# Designing a minibinder against the Rho-binding antiterminator

Target, the Rho-binding antiterminator from Cytophagales: MLTPFETKIHECLISKRYSKITYFNEYQEFHSVDALIKSIGNHEDSDTIILSTGDEIRLEKVISINGQYAENYKHIEDFTCDC

Starting design, a 94-residue minibinder: HNATFLVVDEDSGKILRFTADIKVDKNGNLHVEGLLFDANDPTDPYMKGHFIFDKNGNLIERKYKSPSSRKHLVKKLVKKILKRLRKIIKKLLQ

Here is the predicted structure of the unmutated complex.
Amino acid sequence: MLTPFETKIHECLISKRYSKITYFNEYQEFHSVDALIKSIGNHEDSDTIILSTGDEIRLEKVISINGQYAENYKHIEDFTCDC
Amino acid sequence: HNATFLVVDEDSGKILRFTADIKVDKNGNLHVEGLLFDANDPTDPYMKGHFIFDKNGNLIERKYKSPSSRKHLVKKLVKKILKRLRKIIKKLLQ
């Protein structure tokens, strides 16, 4: 059974719609891109997503897809606004 | 473009890191979207922010979210972050 986040990735693969993807690169710098998820890859026994930009991003480095947060960052959903 | 810098809370000595993506929209406004987190633990964010500067470098939107237990600290640190961001933004606009 897929986790909710894995389900989201699968939906993005099937829908072929651009998604807002936020992630940390290998230098822990925040990036936000609008891209297609083209495929699921694997690098050194870690799952990755391959984006239409050509980037391959380890799933553990993905923060959110269309506002749905990965498990390690799920607590951000509980933040409250201080607008 | 990315803006990344350390933010120190002098009262506790805690070292935080702000990192953000900067994008230009159709009207020339700069959108800064980023996270403030513990420099030693990127999975422990203190704040998620979205700041917008106009093409003259003036702040026109300040939206951020934080956990309730950290709101006073974050409010103080956001002032520091915005001062640093304005300098970075003005340099980019030269």

The target site combined a strand region, carrying F24 and the stretch from Q28 to S32, with a patch around Y73, H75 and I76 and a tail running from F79 to C83. The binder's first three strands met the strand region, its loop at positions 42–45 reached the patch, and its fifth strand, the following loop and its helix met the tail.

All structures and binding outcomes here were computed predictions, not measurements. Each variant was compared with the template, meaning the best design so far, and its changes were carried forward only if it ranked higher.

## The fourth strand and its neighboring loops

The short version for K48→A with S66→A: likely no change in binding. Binder K48, on the fourth strand, had only grazed the target. Loop residue 66 hydrogen-bonded to target T80 backbone to backbone, which alanine did as well as serine.

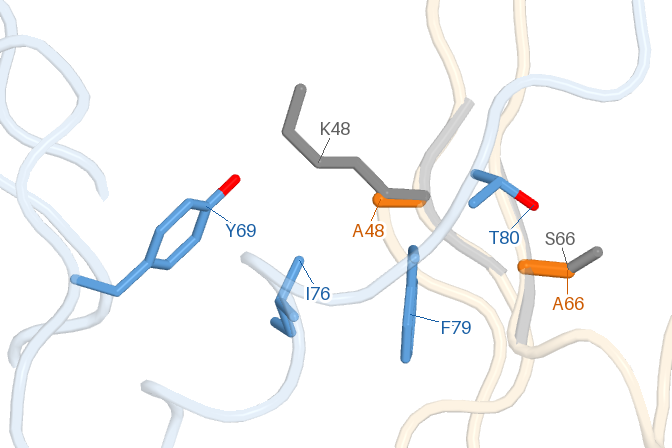
S66→A and K48→A near target Y69, I76, F79 and T80, with old side chains gray, new ones orange and target residues blue. The close-ups each come from a single predicted structure, whose polar contacts are dashed; the description keeps to bonds found in a majority of the models.

In the P45→I, G49→A variant, predicted binding was stronger than in the template. The loop proline had rested against target H75, I76 and F79, and isoleucine exchanged H75 for Y73. Its branched hydrocarbon plausibly suited this largely aromatic patch. Binder K48 also gained a hydrogen bond to target Y69. A49, on the binder's fourth strand, made no lasting contact but may have acted through the fold. Both changes entered the template.

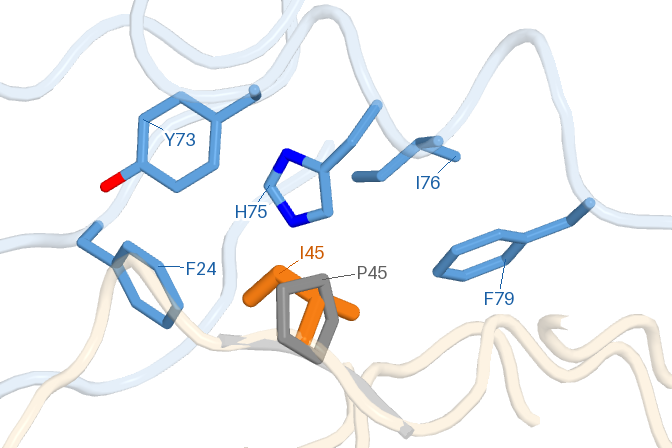
P45→I among target F24, Y73, H75, I76 and F79.

For T43→N, Y64→I and K65→H, the computed verdict was an equivalent binder. The loop asparagine added a hydrogen bond to target Y73, without a net benefit to the variant. On the fifth strand, I64 kept the backbone pairing with target D82, and H65 lay against target F79, T80 and C81 as lysine had.

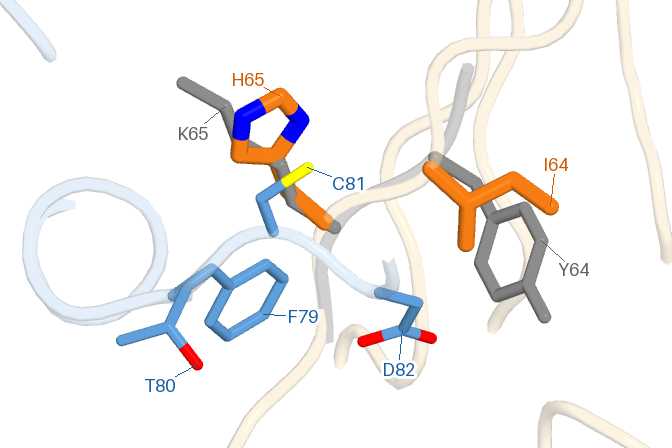
K65→H and Y64→I beside target F79, T80, C81 and D82.

## The second and third strands

Introduced together, T19→W, P42→I and P67→Y were a large setback for predicted binding. In the template, second-strand T19 had touched target E29 and F30 and hydrogen-bonded to the F30 backbone, while loop prolines 42 and 67 met target Q28 and F79, respectively. The variant could not be placed reliably on the target, so its contacts were unknown. Crowding by tryptophan or loosening of the loops could have been responsible.

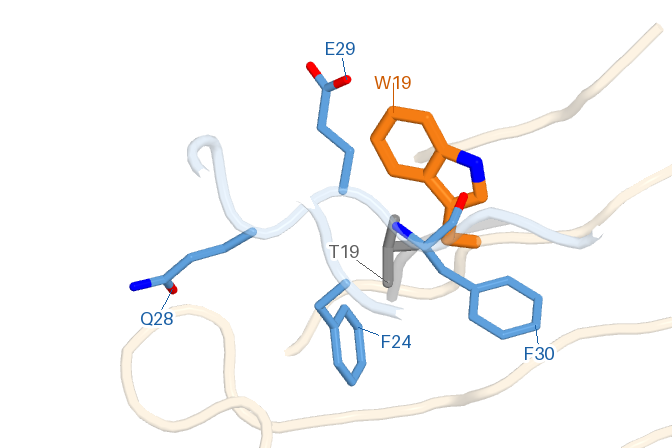
T19→W with target F24, Q28, E29 and F30.

In terms of predicted binding, A20→G with A39→K made the binder superior to the template. Second-strand position 20 only brushed target F30 before and after, and the new loop lysine just reached target Q28. The clearer gains lay elsewhere: binder R17 hydrogen-bonded to target Q28, binder F37 settled against that glutamine, and binder K48 met target I76. This suggested an indirect adjustment of the interface. Both changes were carried forward.

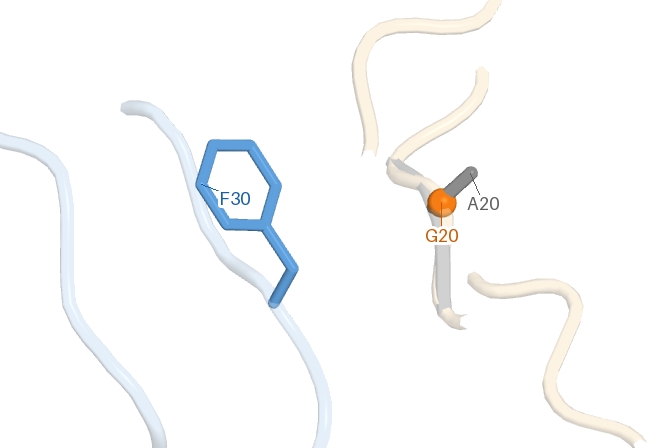
A20→G beside target F30.

With R17→E and F37→Q, modelled binding was diminished. Glutamate at second-strand position 17 lost the hydrogen bond to target Q28. Glutamine at third-strand position 37 still touched target F24 but also let go of Q28. Shortening the arginine's reach and replacing an aromatic ring with a polar amide were both plausible costs.

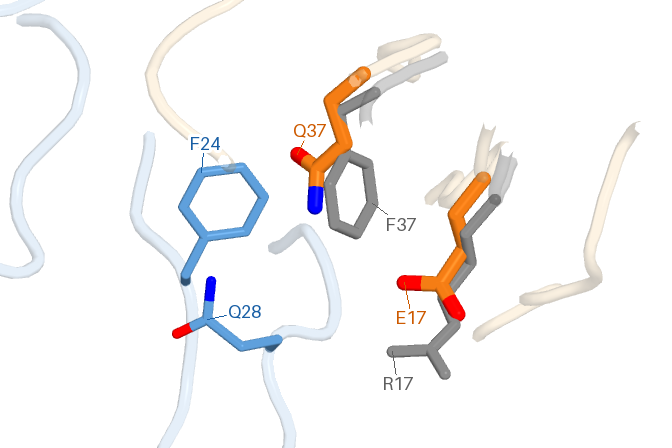
F37→Q and R17→E near target F24 and Q28.

The short version for D21→S, L35→F and S66→K: binding likely stayed the same. Third-strand F35 kept leucine's contacts with target F24 and F30 and extended to I63 and I76, while binder K66 added hydrogen bonds to target T80 and C81. However, second-strand S21 lost target H31 and S32, and binder E33 lost its contacts, including a salt bridge to target K20. Gains and losses may have cancelled.

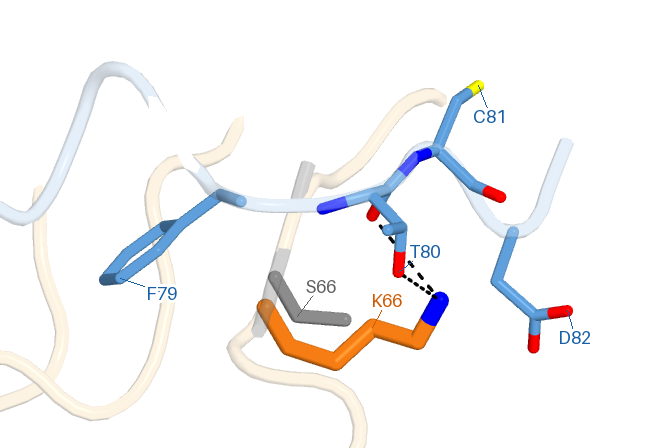
S66→K beside target F79, T80, C81 and D82.

## The aromatic patch and the target's tail

In the F37→Y, P42→A, I45→M variant, the bond with the target was predicted to be weaker. Binder Y37 kept target F24 but traded packing against Q28 for a hydrogen bond to its backbone. Position 42 shifted from target Q28 to F24, and binder R17 lost its bond to Q28. Because methionine retained isoleucine's partners, the disturbance around target Q28 was the more visible explanation, though methionine's flexibility could also have mattered.

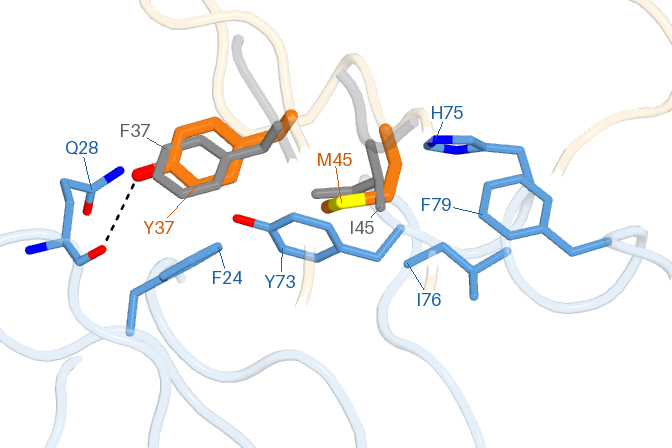
I45→M and F37→Y with target F24, Q28, Y73, I76 and F79.

For I45→N with K71→L, the computed verdict was an impaired binder. Asparagine hydrogen-bonded to target H75 but gave up Y73, and it placed a polar group against target I76 and F79. On the binder's helix, leucine could not reproduce lysine's hydrogen bonds to target T80 or its salt bridge to D82, although binder K75 took up a bridge there. Either change could have accounted for the decline.

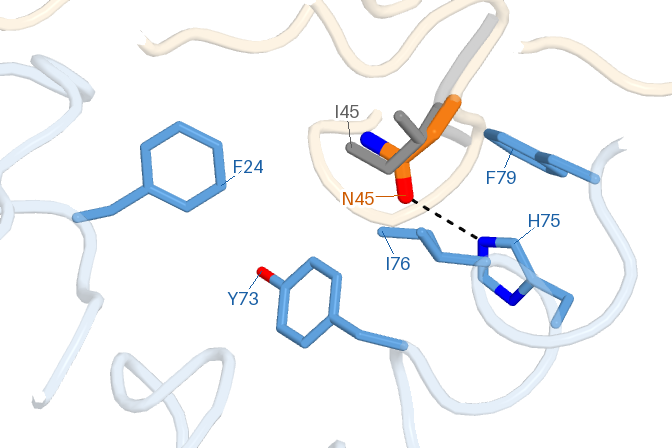
I45→N among target F24, Y73, H75, I76 and F79.

Introduced into the template, N2→H, K39→A and S66→R were a setback for predicted binding. First-strand H2 exchanged target E29 for H31, and binder R66 formed a salt bridge with target D82. Meanwhile, binder R17 and F37 lost the contacts with target Q28 that had appeared when K39 arrived. That pattern hinted at a supporting role for the lysine without isolating it.

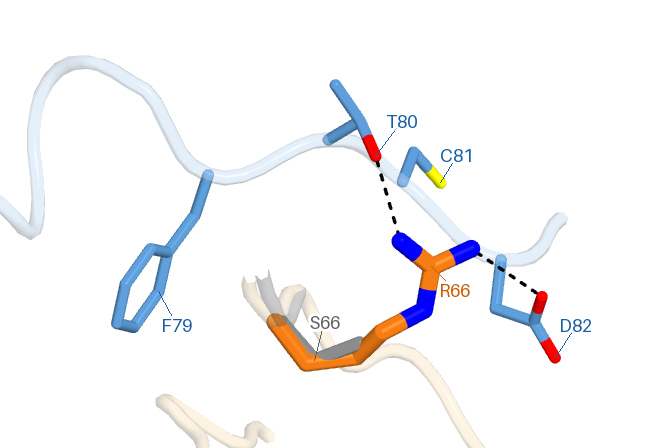
S66→R beside target F79, T80, C81 and D82.

As for expected binding, K23→I, K65→Y and P67→L left the binder on par with the template. Isoleucine removed a second-strand hydrogen bond to the backbone of target S32. Along the tail, tyrosine added target C81 and leucine added target D78, both retaining F79. The extra packing may have offset the missing bond, or neither mattered much.

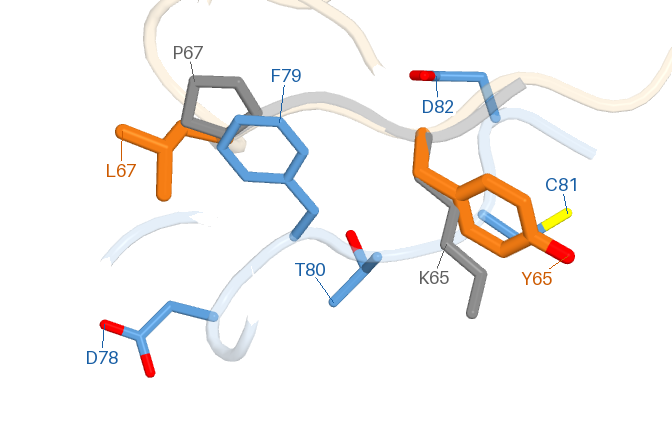
K65→Y and P67→L along target D78 to D82.

With N2→P and Y64→E, computed binding was diminished. Proline lost asparagine's hydrogen bond to the backbone of target F30 and scarcely reached E29. Binder E64 preserved the backbone pairing with target D82 but brought a negative charge next to that aspartate, making repulsion a reasonable suspect.

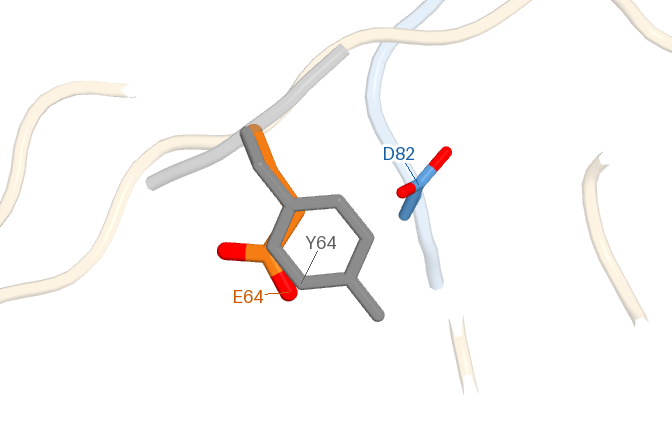
Y64→E beside target D82.

## The sheet facing target F24 and F30

The short version for E33→L with G34→M: likely worse binding. On the third strand, leucine forfeited the salt bridge to target K20 and the hydrogen bond to S32, and only skimmed F30. Methionine gained no firm contact. An earlier variant had shed the same E33 contacts without a net penalty, so strain from replacing the glycine was another candidate.

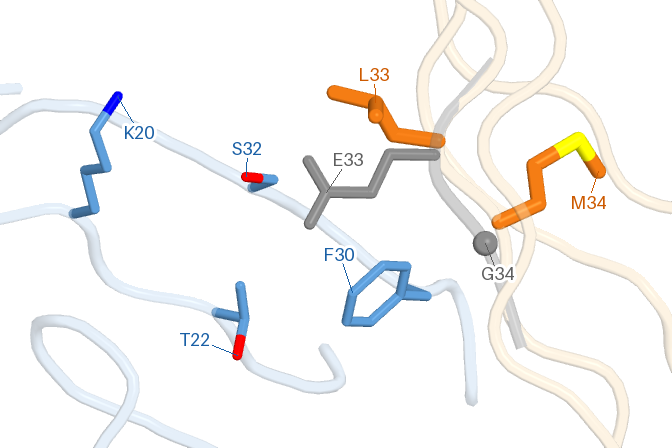
E33→L and G34→M near target K20, T22, F30 and S32.

In the L35→Y, F37→L, K65→Y variant, modelled binding was about as strong as in the template. Binder Y35 reached target I63 and I76, as phenylalanine had, and binder Y65 again added target C81. Leucine 37 kept a nonpolar contact with target F24, although both it and binder R17 lost Q28. Broader packing may have compensated.

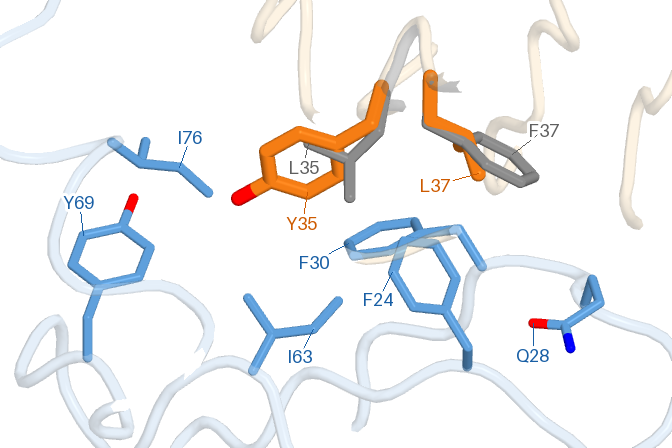
L35→Y and F37→L with target F24, Q28, F30, I63 and I76.

For T19→S, Y64→M and R84→E, the predicted verdict was an improved binder. Serine kept threonine's contacts with target E29 and F30, methionine kept tyrosine's with target D82, and helix position 84 had no persistent contact either way. Binder K39 gained a backbone hydrogen bond to target Q28, and binder P42 moved from Q28 to target F24. These small shifts did not clearly explain the gain. All three changes joined the template.

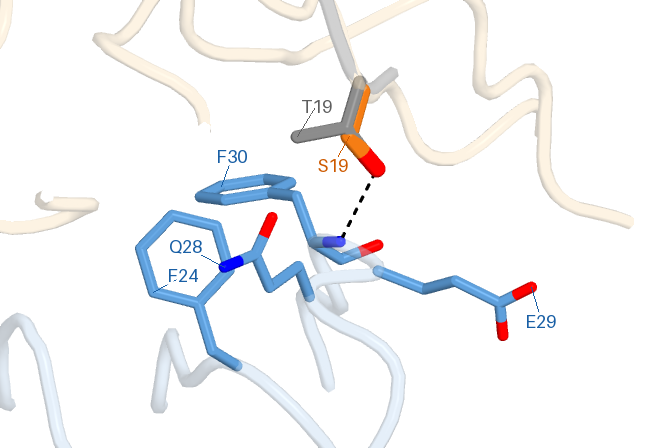
T19→S with target F24, Q28, E29 and F30.

Introduced together, E33→Q and K63→Y were neutral for predicted binding. Glutamine lost the salt bridge to target K20 and the hydrogen bond to S32, while fifth-strand position 63 had no stable partner before or after. The charge at binder position 33 therefore appeared dispensable, as is common for salt bridges exposed to water.

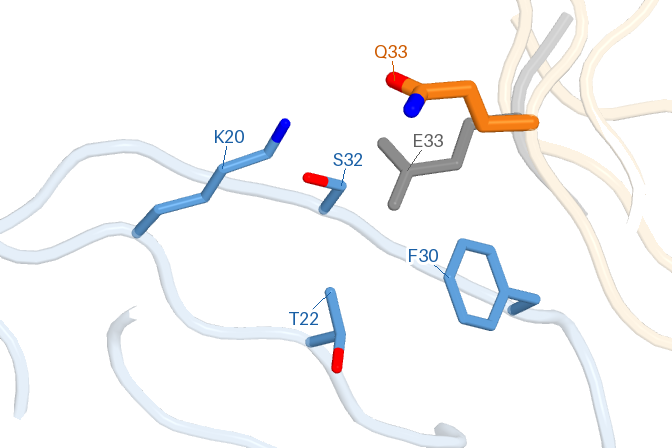
E33→Q near target K20, T22, F30 and S32.

## The helix and the rest of the sheet

In terms of computed binding, M47→Q with K71→R left the binder level with the template. Fourth-strand position 47 stayed at the fringe of the target's tail. Arginine, another positive hydrogen-bond donor, preserved lysine's bonds to target T80 and C81 and also leaned on D82.

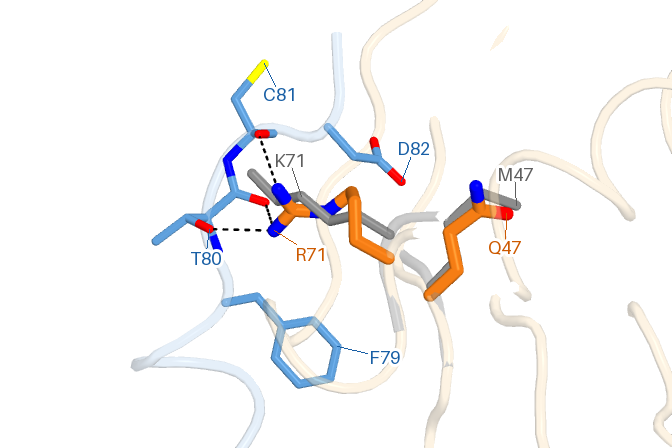
K71→R and M47→Q beside target F79, T80, C81 and D82.

With F37→N and K48→D, predicted binding was diminished. Aspartate maintained the hydrogen bond to target Y69, whereas the small, polar asparagine lost target Q28 and hardly reached F24. Lost packing at binder position 37 was the likelier cause, although the charge reversal at 48 could not be excluded.

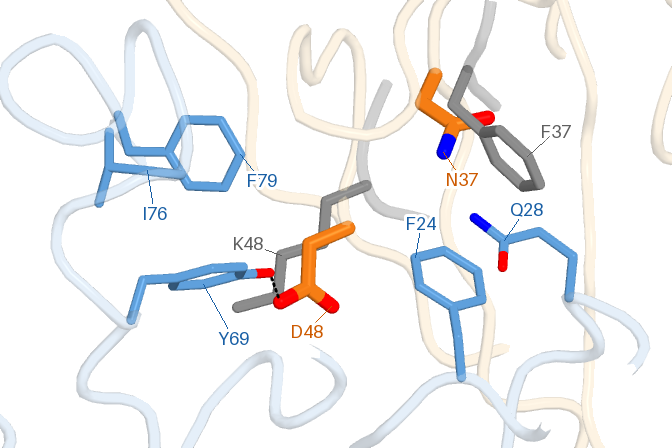
K48→D and F37→N with target F24, Q28, Y69, I76 and F79.

The short version for N2→V with T4→L: likely no change in binding. On the first strand, valine stayed against target E29 but lost the hydrogen bond to the F30 backbone. Leucine made fuller contact with target E29 than threonine had, perhaps making up the difference.

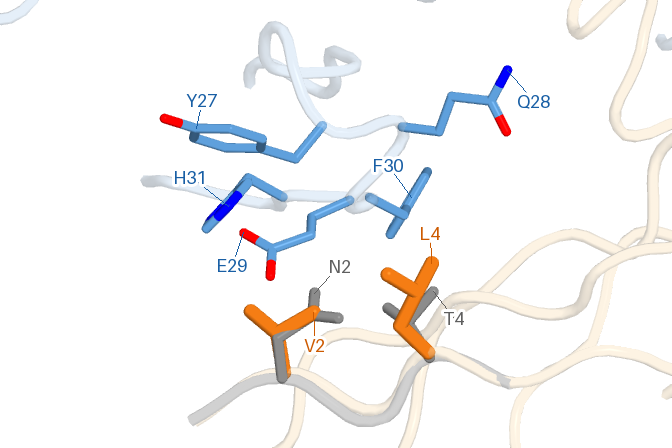
N2→V and T4→L along target Y27 to H31.

## The whole interface

The best design carried T19→S, A20→G, A39→K, P45→I, G49→A, Y64→M and R84→E. Its predicted binding was far better than that of the starting design, and its interface was modelled with confidence.

Final sequence: HNATFLVVDEDSGKILRFSGDIKVDKNGNLHVEGLLFDKNDPTDIYMKAHFIFDKNGNLIERKMKSPSSRKHLVKKLVKKILKELRKIIKKLLQ

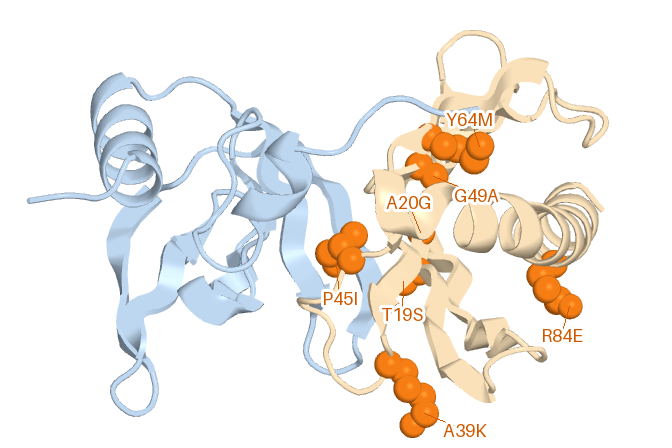
The final complex, with the target pale blue, the binder pale orange and side chains that differ from the start as orange spheres.

Because changes always came in groups, preferences at single positions remained inferences. The predictions favored nonpolar side chains against the target's aromatic surfaces: isoleucine at binder position 45 for target Y73, I76 and F79, phenylalanine at 37 for target F24 and Q28, and leucine or an aromatic ring at 35 for target F24 and F30.

Around that core, they favored binder R17 and K39 near target Q28, small residues at 19 and 20 beside target F30, and lysine or arginine at 71 for the tail. Binder positions 64 and 66 held target D82 and T80 through the backbone and accepted several side chains, as did neighboring position 65.

The predictions argued against polar replacements at binder positions 37 and 45, acidic residues at 17 and 64, the pairing of E33→L with G34→M, and especially tryptophan at 19 combined with replacement of prolines 42 and 67. An added hydrogen bond or salt bridge was no guarantee of better predicted binding.